# Side-chain substitutions in a minibinder for an Mce-associated membrane protein

The starting design was a helical minibinder of 66 residues, modelled against an Mce-associated membrane protein from *Actinomyces johnsonii*. All structures and binding effects described here were inferred by computation rather than observed.

Target sequence: MKDSGAAESATANASGSEAPVTEDSLSDSKTSYTVASIPDDLDVQQTQVLKAYVAYDRATWEAYRDMKGTTKVESVTTGDQYQAFKKVYDERAAAGQHVEGEASTSISSVQLNPDGLSSTMTVCADETKVRLVARDGAEVSSDDLGHTISLVVSLIRNQDGWVVNSSSVEGVDQC

Starting design: MSEEIEELIEELAEELFEAESQREAFSIVSEYRKYFKSQGYSEDEFKEFLKLAFKRYRELRRERQQ

The binder's second and third helices lay against a target strand running from Ser167 to Val172. From the second helix, Gln22 hydrogen-bonded to that strand, Phe26 sat between it and the loop carrying Asp143, and Arg23 reached a target helix at Val88 and Glu91. From the third, Phe54 rested on the strand, while Arg58 and Arg61 engaged Glu170.

Each design was compared with the parent sequence, meaning the best one so far. Residues numbered above 66 belong to the target, and the rest to the binder unless stated otherwise.

## Design 1: Q22A and R58K

Gln22 hydrogen-bonded to the side chain and backbone of Ser167 and packed against Val169, while Arg58 bonded to the Glu170 backbone. With Q22A and R58K, interaction with the target was predicted to be strongly disfavoured. Lys58 kept the backbone bond and added a salt bridge, but Ala22 only grazed Val169. The likelier cause was therefore Q22A, since a methyl group cannot form glutamine's hydrogen bonds.

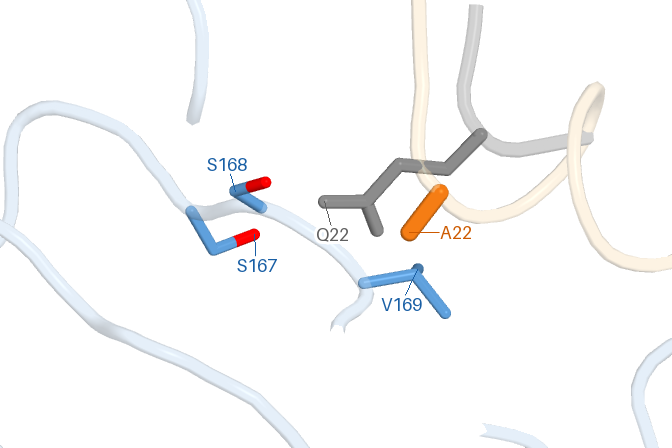
Q22A beside target Ser167, Ser168 and Val169, with the old side chain gray, the new one orange and target residues blue. Dashes in these pictures mark polar contacts in a single prediction; the text goes by what most predictions agree on, which may be fewer bonds.

## Design 2: S27A and I28T

Ser27 brushed Asp143, and Ile28 had no lasting contact with the target. The model rated the S27A and I28T binder as likely tighter than its parent, and it became the parent sequence. Contacts at both positions were unchanged and did not explain the gain, although alanine's preference for helices may have contributed.

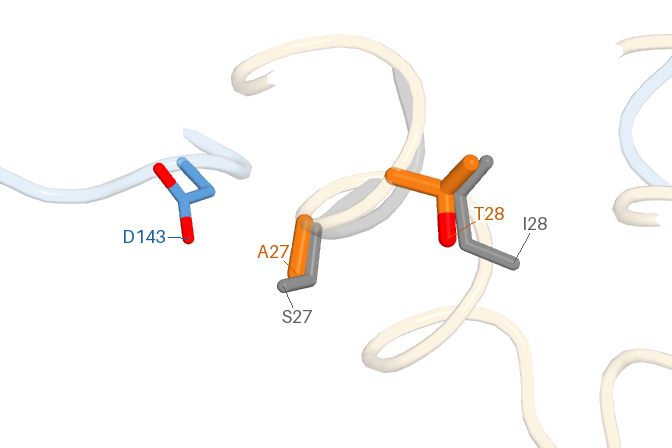
S27A and I28T, shown with target Asp143.

## Design 3: F26A and K47R

Phe26 packed against Asp143, Asp144, Ile149, Val169 and Val172, and Lys47 made a backbone hydrogen bond with Gln174. Together, F26A and K47R were predicted to make the design bind worse. Ala26 reached only Asp144 and His147, Arg47 scarcely met Gln174, and Gln22 lost its bonds to Ser167. Removing the ring probably left the hydrophobic patch poorly covered.

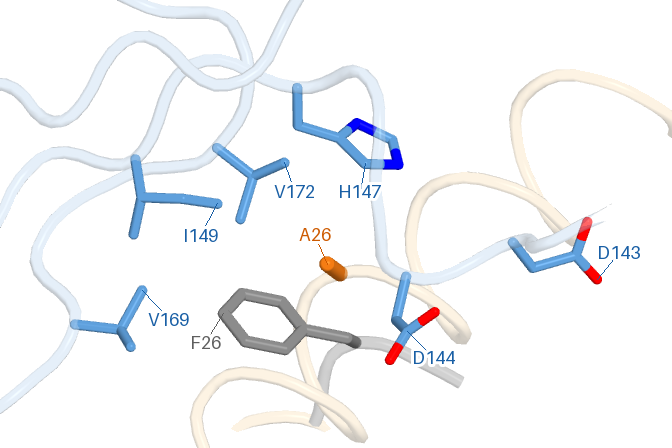
F26A among target Asp143, Asp144, His147, Ile149, Val169 and Val172.

## Design 4: S30T and Y57R

Ser30 hydrogen-bonded to Asp143, whereas Tyr57 only skimmed Val169. The computed binding of the S30T and Y57R variant was judged worse than the parent's. Arg57 gained a hydrogen bond to Ser168 and a salt bridge to Glu170, but Thr30 lost the Asp143 bond and Phe26 slipped off Val169. The new polar contacts apparently did not repay the disturbance.

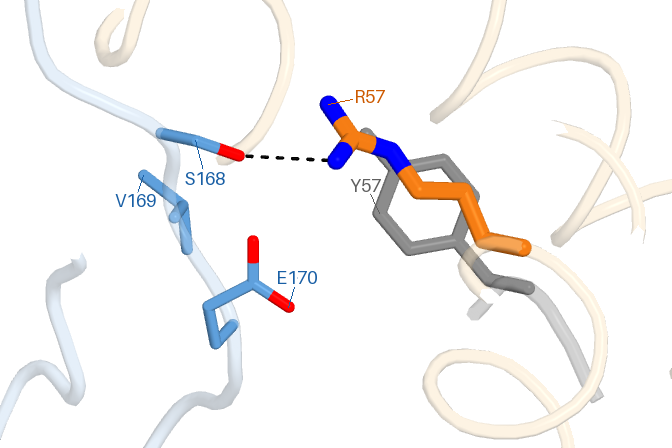
Y57R near target Ser168, Val169 and Glu170.

## Design 5: L50N and Y57M

Leu50 packed against Val172, and Tyr57 lay at the edge of Val169. The L50N and Y57M substitutions seemed to hurt predicted binding badly. Asn50 hydrogen-bonded to Val172 and Gln174, Met57 made only glancing contacts, and Gln22 let go of Ser167. A polar amide was probably a poor replacement for leucine against valine, though losing the tyrosine may also have mattered.

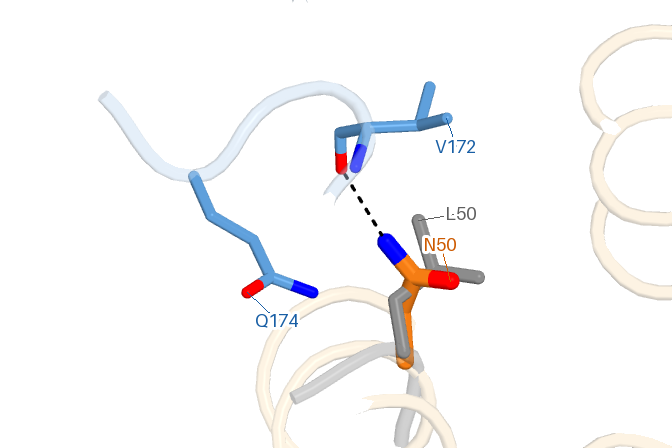
L50N beside target Val172 and Gln174.

## Design 6: F54G and Y57E

Phe54 covered the strand from Val169 to Val172, with Tyr57 marginally in contact nearby. When F54G and Y57E were modelled, the complex was greatly destabilized. The binder shifted, neither new residue did more than graze the strand, and Gln22 lost its hold there. Glycine offers no side chain for packing and tends to weaken helices, while Glu57 added negative charge near an acidic surface. Either could have contributed.

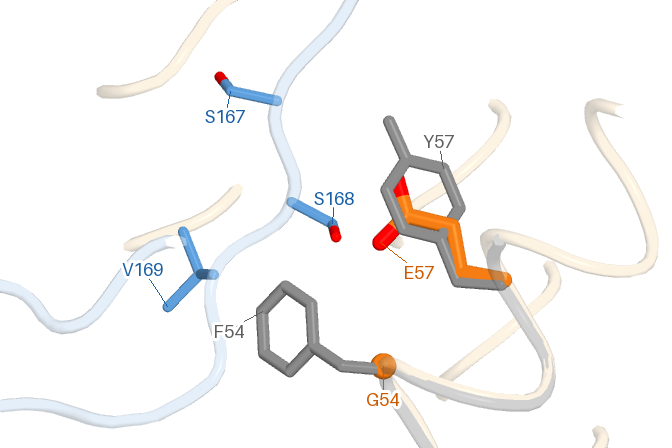
F54G and Y57E with target Ser167, Ser168 and Val169, the old binder laid onto the new pose.

## Design 7: R23Y and R61S

Arg23 packed against Val88 and formed salt bridges with Glu91 and Asp144, while Arg61 paired with Glu170. Under R23Y and R61S, the modelled interaction was heavily disfavoured. Tyr23 hydrogen-bonded to the target's Tyr64 and packed against Ala84, Phe85 and Val88, but Ser61 made no stable contact. The added packing probably could not replace the charge pairing of the arginines.

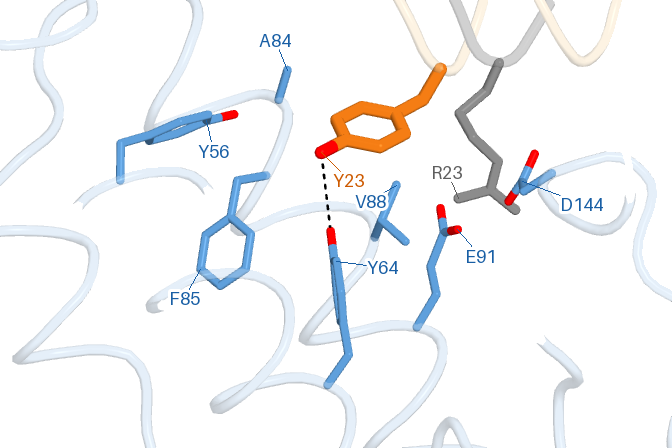
R23Y among target Tyr56, Tyr64, Ala84, Phe85, Val88, Glu91 and Asp144.

## Design 8: A25I and K47R

Ala25 had no consistent contact with the target, and Lys47 made its backbone bond with Gln174. The binder carrying A25I and K47R was predicted to be tighter, and it became the parent sequence. Ile25 packed against Val169, extending the hydrophobic contact. Arg47 kept the Gln174 bond, lay against Asp173 and hydrogen-bonded to its backbone. Both plausibly helped, though Arg47 had not made these contacts alongside F26A in design 3.

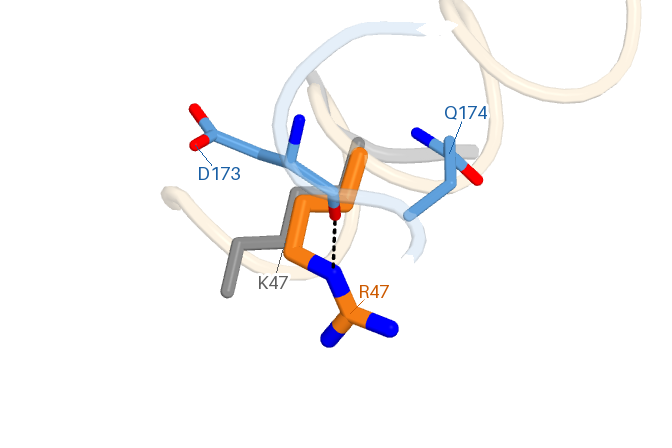
K47R beside target Asp173 and Gln174.

## Design 9: F26A and Y32N

Phe26 still spanned the strand and the Asp143 loop, while Tyr32 made no regular contact. F26A with Y32N gave a design expected to bind worse than the parent. Asn32 stayed off the target, Ala26 packed only against Asp144, and Gln22 lost its bonds to Ser167. The resemblance to design 3 pointed to the missing ring.

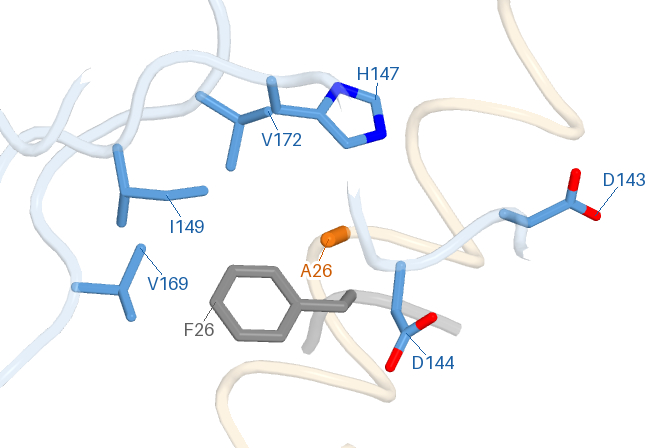
F26A with target Asp143, Asp144, His147, Ile149, Val169 and Val172.

## Design 10: K34R and Y57F

Lys34 did not engage the target, and Tyr57 lightly touched Val169. The predicted binding of the K34R and Y57F variant was judged about equivalent, and the parent sequence was retained. Arg34 remained out of contact, and Phe57 touched Val169 just as lightly. The tyrosine hydroxyl thus appeared dispensable when the ring was kept.

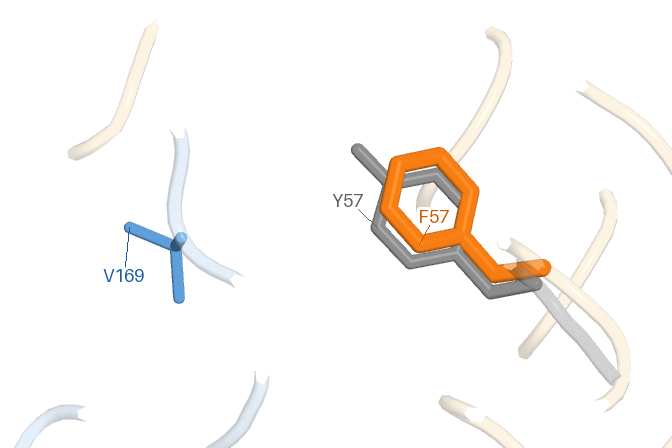
Y57F next to target Val169.

## Design 11: F26A and Y57F

Phe26 lay at the centre of the interface and Tyr57 at its margin, by Val169. Combining F26A with Y57F seemed to hurt computed binding. Phe57 kept its faint contact, but Ala26 met only Asp144 and His147, and Gln22 left Ser167. Because Y57F had been tolerated in design 10, F26A was the probable cause.

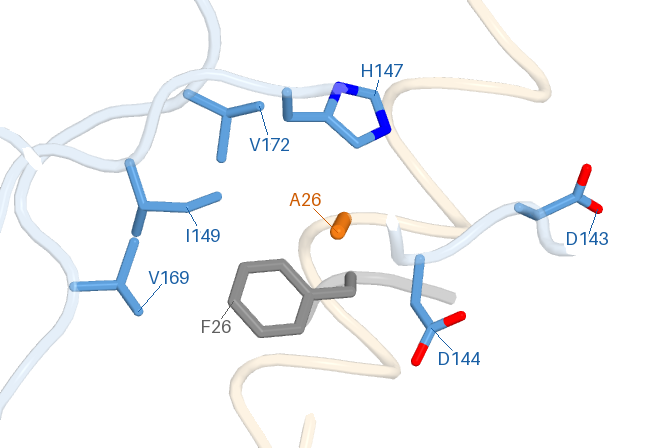
F26A amid target Asp143, Asp144, His147, Ile149, Val169 and Val172.

## Design 12: F26A and E31R

Phe26 packed across the hydrophobic patch, whereas Glu31 had no persistent target contact. When F26A and E31R were modelled, the complex was destabilized. Ala26 touched Asp144 and made a backbone hydrogen bond with His147, while Arg31 only brushed Asp143. Extra positive charge near the acidic loop apparently could not offset the lost packing.

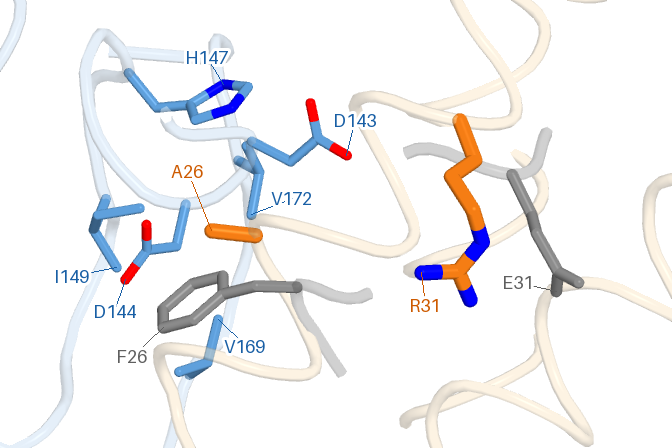
F26A and E31R with target Asp143, Asp144, His147, Ile149, Val169 and Val172.

## Design 13: F26A and L52A

Phe26 contacted both loop and strand, while Leu52 had no steady partner on the target. With F26A and L52A, the predicted interaction was disfavoured. Ala52 remained out of contact, Ala26 reached only Asp144 and His147, and Gln22 again lost Ser167. This recurring loss suggested that the ring also held its neighbours in position.

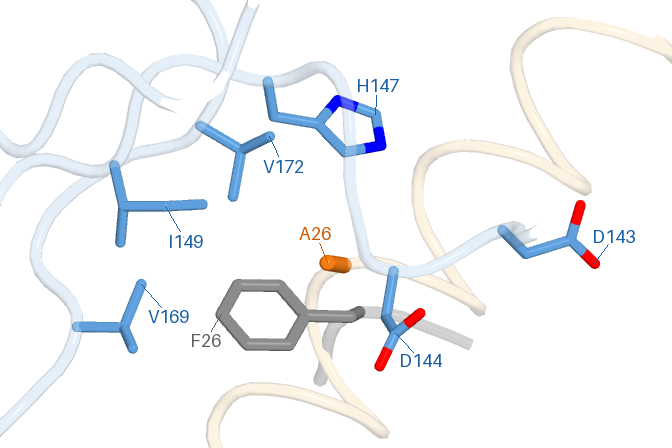
F26A near target Asp143, Asp144, His147, Ile149, Val169 and Val172.

## Design 14: V29I and F54I

Val29 packed against Val172, and Phe54 lay along Val169 to Val172. The model rated the V29I and F54I binder as likely much looser than its parent. Ile29 scarcely reached Val172, Ile54 covered only Gly171 and Val172, and Phe26 lost Val169. Both substitutions preserved hydrophobicity, so shape probably mattered: branched isoleucine cannot lie along a strand as a flat ring does.

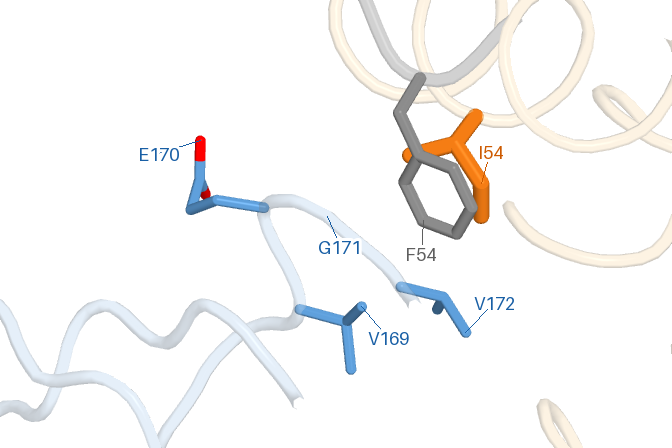
F54I against target Val169, Glu170, Gly171 and Val172.

## Design 15: F54R and R61F

Phe54 rested on the strand, and Arg61 formed a salt bridge with Glu170. F54R and R61F were predicted to make the design bind far worse. No reliable pose emerged, so new contacts could not be assigned. The exchange put a charge at a packing position and removed one from a salt bridge, and either might have been damaging.

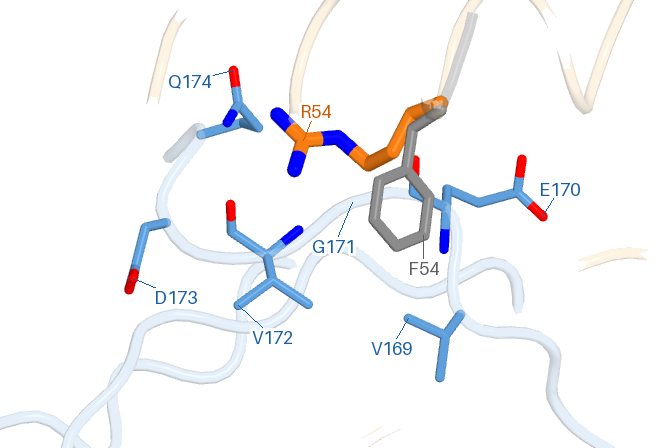
F54R with target Val169 through Gln174, the variant laid onto the earlier design's pose.

## The resulting binder

Design 8 was the best overall, carrying A25I, S27A, I28T and K47R. It was predicted to bind far better than the starting design, with a confidently modelled interface.

Final sequence: MSEEIEELIEELAEELFEAESQREIFATVSEYRKYFKSQGYSEDEFREFLKLAFKRYRELRRERQQ

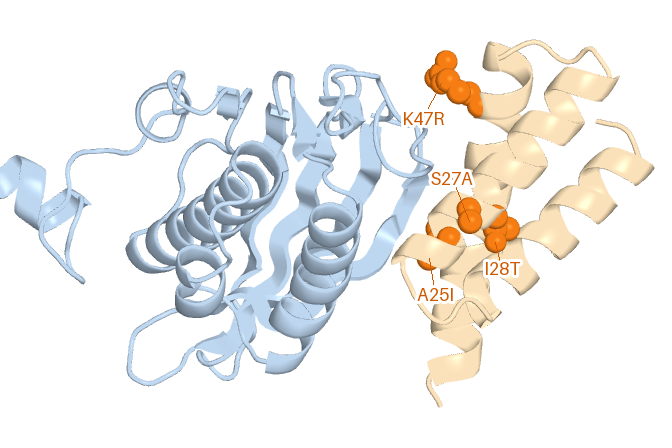
The final complex, with the target pale blue, the binder pale orange and side chains that differ from the start as orange spheres.

## What the predictions favoured

The predictions favoured hydrophobic cover over the target's Val169 and Val172, with aromatic rings at binder positions 26 and 54 and aliphatic support from Ile25, Val29 and Leu50. Around this centre they favoured hydrogen-bonding side chains, with Gln22 at Ser167 and Ser30 at Asp143. Arginines suited the acidic rim: Arg23 met Glu91, Arg33 and Arg47 met Asp173, and Arg58 and Arg61 met Glu170. Position 57 tolerated either tyrosine or phenylalanine.

Since substitutions came in pairs, these individual roles remained inferences. The predictions argued against replacing either central ring, shortening Gln22, making position 50 polar, or giving up the arginines at 23 and 61. New contacts at the edge did not compensate when the central packing was disturbed.